The target is a WWE domain-containing protein from Cunninghamellaceae.

Target sequence: MANNAEWVYAMGSSWNRYDSSTIKQIEYLWMRNASGWIKSKSFHSDFIYIDTNDLSMTYGSYTYVIARRCA

Starting nanobody, numbered sequentially along the chain: EVQLQESGGGLVQAGGSLRLSCAASGRTSSIIVTGWFRQAPGKEREFVAEIKIRSGRTYYADSVKGRFTISRDNAKNTVYLQMNSLKPEDTAVYYCAAFASSDGKTAYWGQGTQVTVSS

Folding the sequences together gives this model.
Amino acid sequence: MANNAEWVYAMGSSWNRYDSSTIKQIEYLWMRNASGWIKSKSFHSDFIYIDTNDLSMTYGSYTYVIARRCA
Amino acid sequence: EVQLQESGGGLVQAGGSLRLSCAASGRTSSIIVTGWFRQAPGKEREFVAEIKIRSGRTYYADSVKGRFTISRDNAKNTVYLQMNSLKPEDTAVYYCAAFASSDGKTAYWGQGTQVTVSS
Repeated sequence: MANNAEWVYAMGSSWNRYDSSTIKQIEYLWMRNASGWIKSKSFHSDFIYIDTNDLSMTYGSYTYVIARRCA
Repeated sequence: EVQLQESGGGLVQAGGSLRLSCAASGRTSSIIVTGWFRQAPGKEREFVAEIKIRSGRTYYADSVKGRFTISRDNAKNTVYLQMNSLKPEDTAVYYCAAFASSDGKTAYWGQGTQVTVSS
């Protein structure tokens, strides 16, 4: 599943896909049991904080649930 | 609420050293990780280093490994960036950022401190 994994974030009742570069960065953190800052084109090339323990993404004062899917 | 204030920037000759400080105030016990970022004129902001506040675990961008050290003093609610062997390409505004988690998760950013490395 790792090769075809994708990452999504919840916004209201909808799941939104990240761009492919962001997906690769989140997958890298996930595979290493790590959390950290990544730069995301999906968020205006700003830094977001990915928490792989809580499966969340934080951008400023907003927090989104994230999920890993097999594509 | 958390407020971050950077200090310690300035002008330094290539090969020199500076230590930056990121002082946190407010609900500082909620801070889980503090990081340093930098942005040179006309370039995108880039990650420099981070430290997990409880464990002390650190991570560095490849461009600064071996030259920069991030550390913490939890009693002072301050995170430091010791910058050694400075190069002109290290010239940038340096920002600290903190990820805080309590019942809600929030990322906070400081105002920045200028570092200028002359050749």

All structures and binding outcomes here are computed predictions, not measurements.

Q: True or false: with valine 33 to leucine and threonine 106 to isoleucine, the nanobody is predicted to bind less well than the parent, the best design so far.

A: True, far less well. In the parent, Val33 in CDR1 rests against target Tyr49, and Thr106 in CDR3 against target Ser61. The variant has no reliable pose, and either replacement could be responsible.

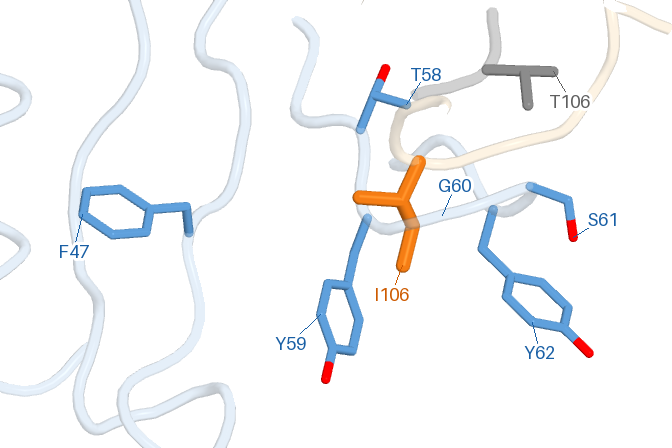
Threonine 106 to isoleucine, overlaid on the parent's pose near target Gly60 and Ser61, with the old side chain gray, the new one orange and target residues blue. Here and below, any dashes link polar atoms that lie close in one sampled model; some don't hold up in repeat predictions, and the text doesn't count them.

Q: Would phenylalanine 99 to leucine leave predicted binding unaffected?

A: No, it rises, and this variant becomes the parent. In CDR3, Leu99 keeps the ring's contacts with target Tyr49 and Thr58, so a smaller hydrophobic group may fit more comfortably. Binder Lys105 trades packing against target Asp54 and Ser56 for a hydrogen bond to Ser56, while binder Lys52 loses its hydrogen bond to Tyr49.

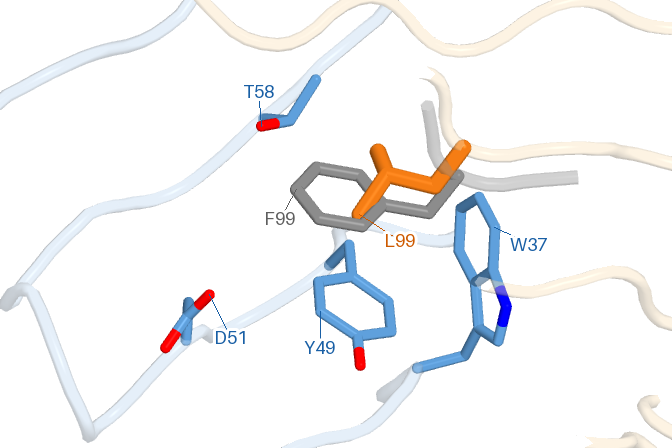
Phenylalanine 99 to leucine, with target Trp37, Tyr49 and Thr58.

Q: Up, down, or flat: predicted binding after glutamate 50 to glycine and leucine 99 to tyrosine?

A: Sharply down, with no dependable pose. Glu50 in CDR2 only grazes target Ser35, Gly36 and Trp37, while Leu99 meets target Tyr49 and Thr58. Tyrosine may crowd that site, but this trial cannot separate the two replacements.

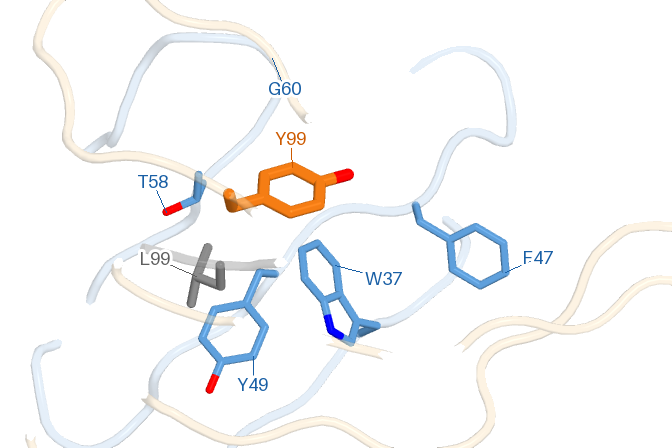
Leucine 99 to tyrosine, with target Trp37, Tyr49 and Thr58.

Q: Evaluate leucine 99 to proline: better binder, worse binder, or equivalent?

A: A much worse binder in the prediction, with no convincing pose. Proline probably cannot reach target Tyr49 and Thr58 as leucine does, and its rigid backbone may distort CDR3.

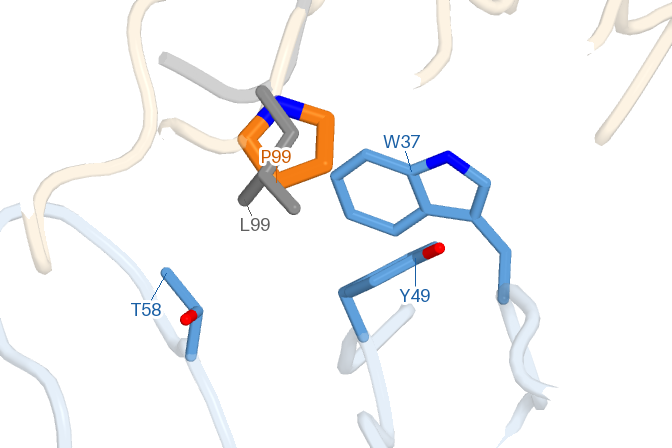
Leucine 99 to proline, with target Trp37, Tyr49 and Thr58.

Q: Is valine 33 to tryptophan predicted to be deleterious to binding?

A: Yes, severely, and no trustworthy pose emerges. The space Val33 occupies against target Tyr49 seems too tight for an indole, which would also fit the earlier result with leucine there.

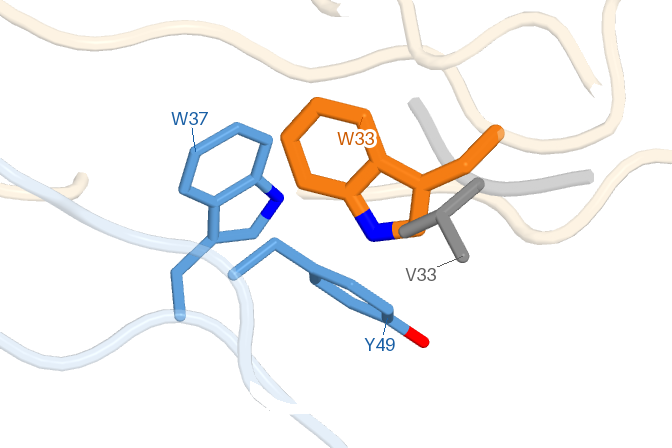
Valine 33 to tryptophan, with target Trp37 and Tyr49.

Q: True or false: leucine 99 to alanine with alanine 107 to isoleucine is predicted to bind less well than the parent.

A: True, by a wide margin, and the pose is uncertain. Alanine probably leaves a gap where Leu99 meets target Tyr49 and Thr58. However, Ala107 in CDR3, which touches target Trp37 and forms a backbone hydrogen bond with target Gly60, changes too, so the cause is unresolved.

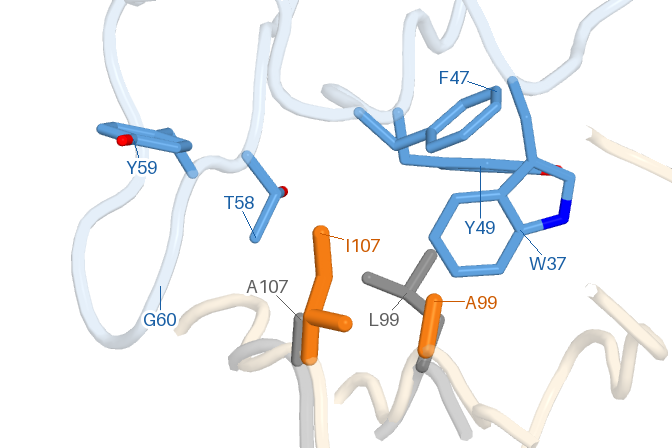
Leucine 99 to alanine and alanine 107 to isoleucine, with target Trp37, Tyr49, Thr58 and Gly60.

Q: Would aspartate 103 to glycine and glycine 104 to arginine leave predicted binding unaffected?

A: No, it improves, and both CDR3 replacements enter the parent. Position 103 has no lasting target contact either way. Gly104 brushes target Thr63, and Arg104 brushes Ser61 as well, which explains little. A more positive loop may suit target Asp51 and Asp54, but neither replacement can be credited alone.

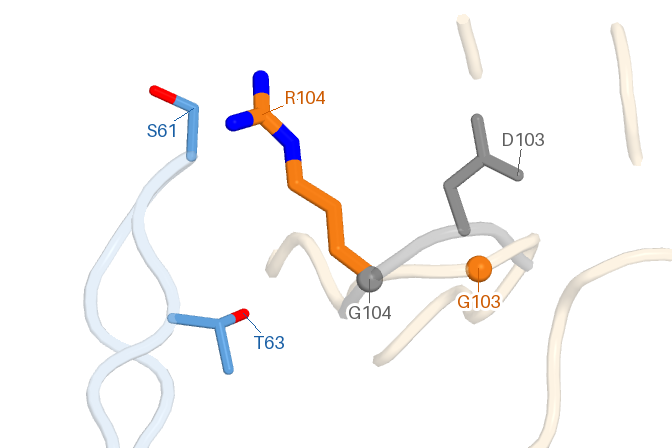
Aspartate 103 to glycine and glycine 104 to arginine, with target Ser61 and Thr63.

Q: Up, down, or flat: predicted binding after lysine 105 to alanine?

A: Far down. Lys105 in CDR3 forms salt bridges with target Asp51 and Asp54 and a hydrogen bond with Ser56. Alanine loses all of these, keeping only the packing against target Thr58 and the backbone hydrogen bond to Thr63. The long, positively charged side chain appears to be an anchor.

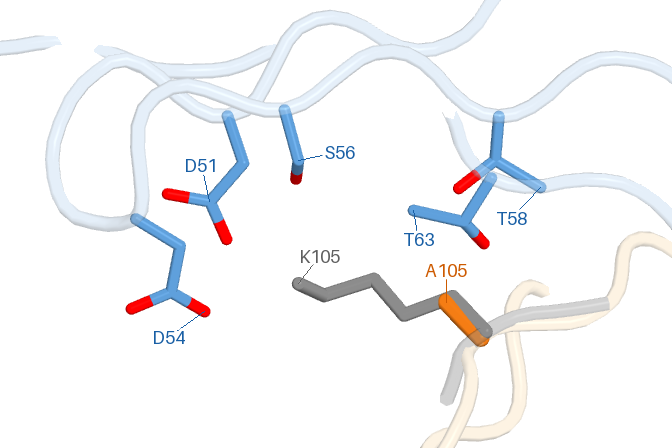
Lysine 105 to alanine, with target Asp51, Asp54, Ser56, Thr58 and Thr63.

Q: Evaluate leucine 99 to aspartate: better binder, worse binder, or equivalent?

A: Predicted to be a far worse binder, without a reliable pose. Burying a carboxylate where leucine lies against target Tyr49 and Thr58 would probably be costly, since it must shed water with no positive partner there.

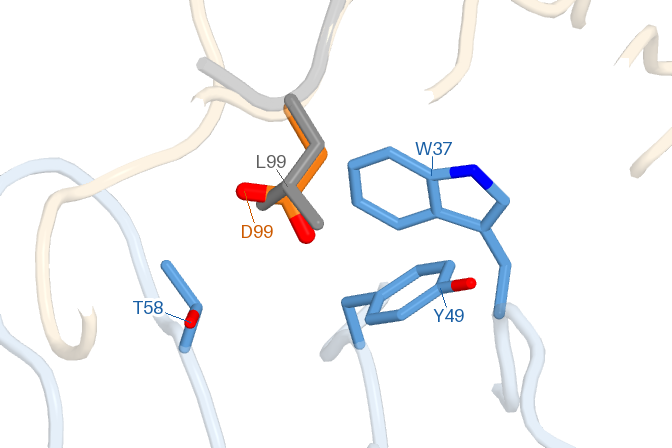
Leucine 99 to aspartate, overlaid on the parent's pose, with target Trp37, Tyr49 and Thr58.

Q: Is glutamate 50 to glycine, by itself, predicted to be deleterious to binding?

A: Yes, strongly, and the model finds no dependable pose. Glu50's faint contacts with target Ser35, Gly36, Trp37 and Tyr49 hardly explain this. Glycine may leave a cavity or loosen the binder's strand. The earlier pairing with Tyr99 therefore says little about tyrosine.

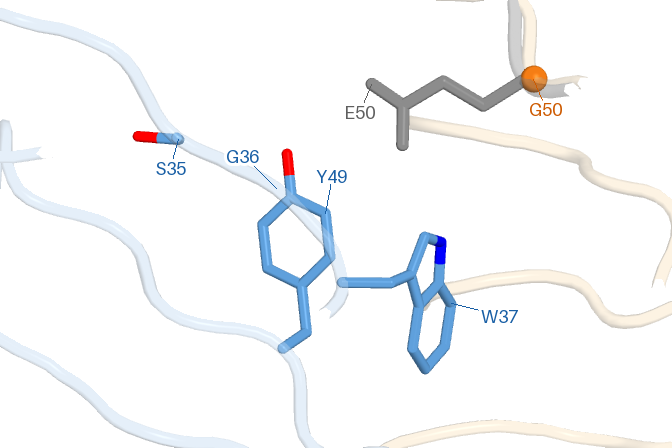
Glutamate 50 to glycine, overlaid on the parent's pose, with target Ser35, Gly36, Trp37 and Tyr49.

Q: True or false: with threonine 106 to alanine, predicted binding falls below the parent's.

A: False; it is about the same, and the parent keeps threonine. Both residues lie against target Ser61, suggesting that this contact does not need threonine's hydroxyl or branching.

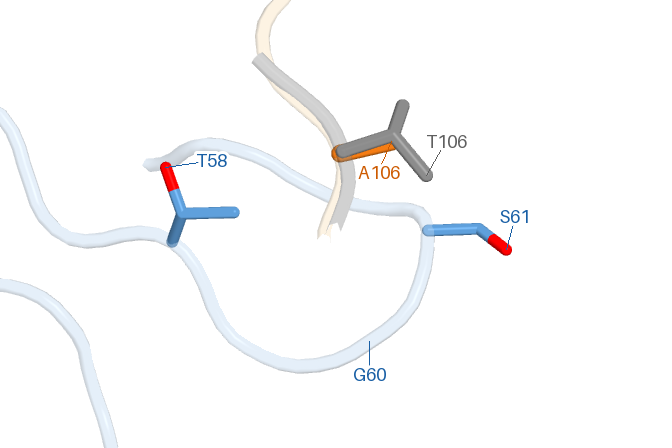
Threonine 106 to alanine, with target Thr58, Gly60 and Ser61.

Q: Would alanine 97 to tyrosine leave predicted binding unaffected?

A: No, it drops steeply, leaving no credible pose. Ala97, at the base of CDR3, sits against target Trp37. A large ring probably takes up the room that this tryptophan needs.

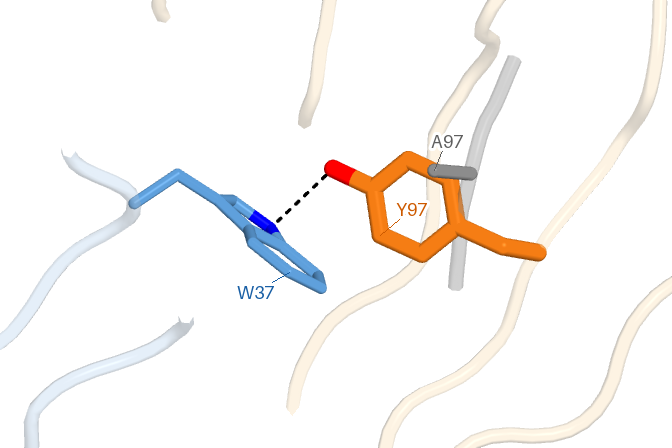
Alanine 97 to tyrosine, with target Trp37.

Q: Up, down, or flat: predicted binding after lysine 52 to serine and arginine 104 to glycine?

A: Down. Lys52 in CDR2 hydrogen-bonds to the backbone of target Ser35, whereas the shorter serine makes no stable contact. Restoring Gly104 gives up a positive charge and a light touch on target Ser61. Either loss could contribute.

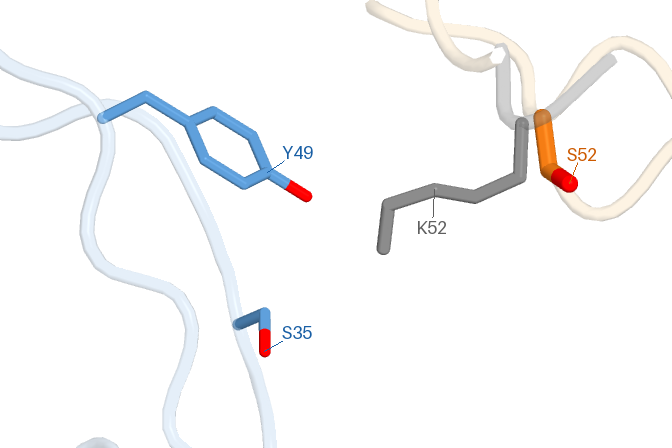
Lysine 52 to serine, with target Ser35 and Tyr49.

Q: Evaluate alanine 107 to isoleucine, by itself: better binder, worse binder, or equivalent?

A: A better binder in the prediction, and the new parent. Ile107 keeps the contact with target Trp37 and the backbone bond to Gly60, and also reaches Thr58. Trp37 gains packing from binder Val33 and Leu99 and a hydrogen bond from Glu50, while easing away from Ala97. Isoleucine seems to fill spare room, which points to Ala99 as the likely problem in the earlier pairing.

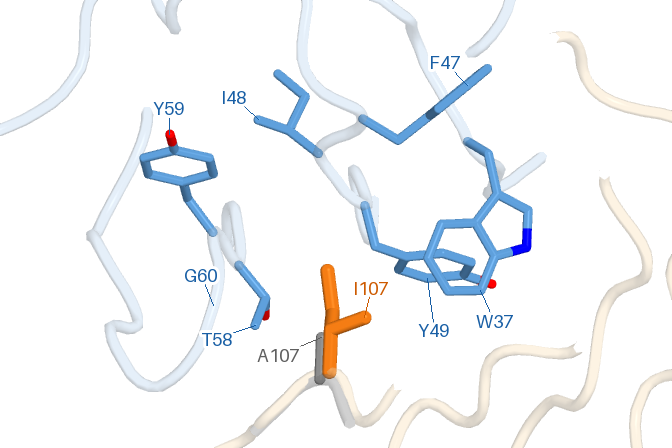
Alanine 107 to isoleucine, with target Trp37, Thr58 and Gly60.

Q: Is threonine 106 to glutamine with isoleucine 107 to leucine predicted to be deleterious to binding?

A: Yes, greatly. Gln106 still meets target Ser61, and Leu107 keeps isoleucine's contacts while adding packing against target Tyr59 and Gly60. Binder Leu99, however, loses touch with target Trp37. Leucine's different branching may disturb that cluster, but the contacts explain the drop poorly, and glutamine may share the blame.

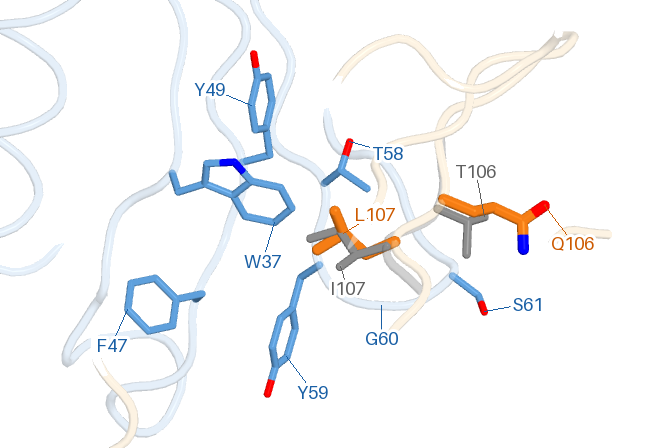
Threonine 106 to glutamine and isoleucine 107 to leucine, with target Trp37, Tyr59, Gly60 and Ser61.

Q: True or false: alanine 97 to glutamine with lysine 105 to aspartate is predicted to bind less well than the parent.

A: True, much less well, with no settled pose. Aspartate puts a negative charge where Lys105 pairs with target Asp51 and Asp54, so repulsion is likely. Glutamine may also crowd target Trp37, which Ala97 now only skims. Their shares cannot be separated.

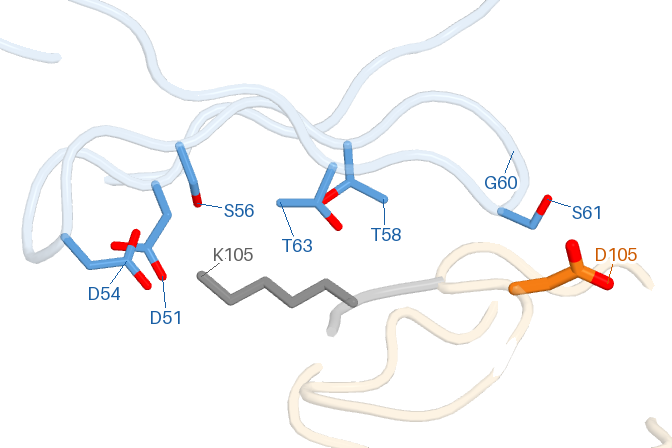
Lysine 105 to aspartate, overlaid on the parent's pose, with target Asp51, Asp54 and Ser56.

Q: Would isoleucine 107 to threonine leave predicted binding unaffected?

A: No, it falls. Thr107 holds the backbone bond to target Gly60 but no longer packs against Trp37 or Thr58. Binder Glu50 loses its hydrogen bond to Trp37, and binder Trp109 its contact with target Phe47. Threonine branches like isoleucine, so hydrophobic bulk is probably what is missing.

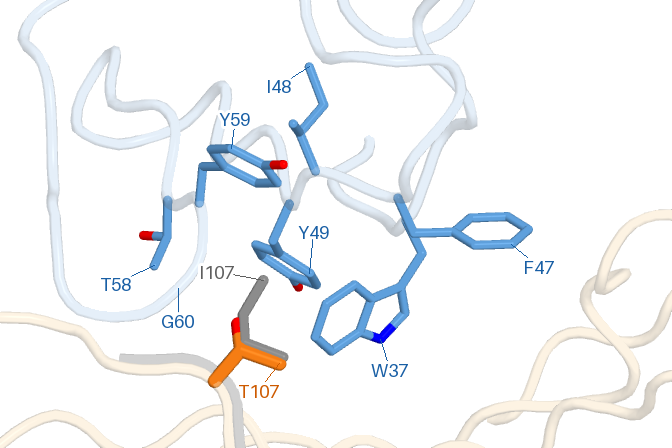
Isoleucine 107 to threonine, with target Trp37, Phe47, Thr58 and Gly60.

The best design carries phenylalanine 99 to leucine, aspartate 103 to glycine, glycine 104 to arginine and alanine 107 to isoleucine. It has a confidently modelled interface and is predicted to bind far better than the starting nanobody.

Final sequence: EVQLQESGGGLVQAGGSLRLSCAASGRTSSIIVTGWFRQAPGKEREFVAEIKIRSGRTYYADSVKGRFTISRDNAKNTVYLQMNSLKPEDTAVYYCAALASSGRKTIYWGQGTQVTVSS

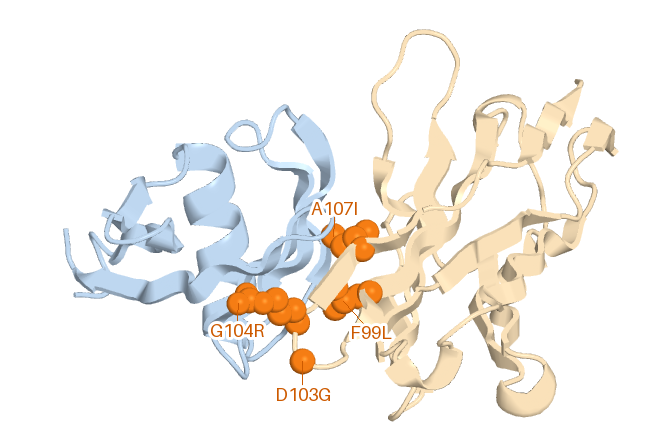
The whole final complex, with the target pale blue, the binder pale orange and side chains that differ from the start as orange spheres.

Against this target, the predictions favor closely fitted hydrophobic side chains around its Trp37, Tyr49 and Thr58: binder Val33, Leu99 and Ile107, with a small residue at 97. They also favor Lys105 facing target Asp51 and Asp54, and Glu50 beside target Trp37. Binder Lys52 and the Gly103 and Arg104 pair are worth keeping, though none is tested alone, while position 106 accepts threonine or alanine.

The nanobody's framework, never varied here, completes the modelled interface. Its Phe37, Arg45, Phe47 and Trp109 surround the target's Phe47, and its Glu44 pairs with target Lys39. The predictions argue against large rings at binder positions 33 and 97, proline or aspartate at 99, glycine at 50, a small polar residue at 107, and removing the positive charge at 105.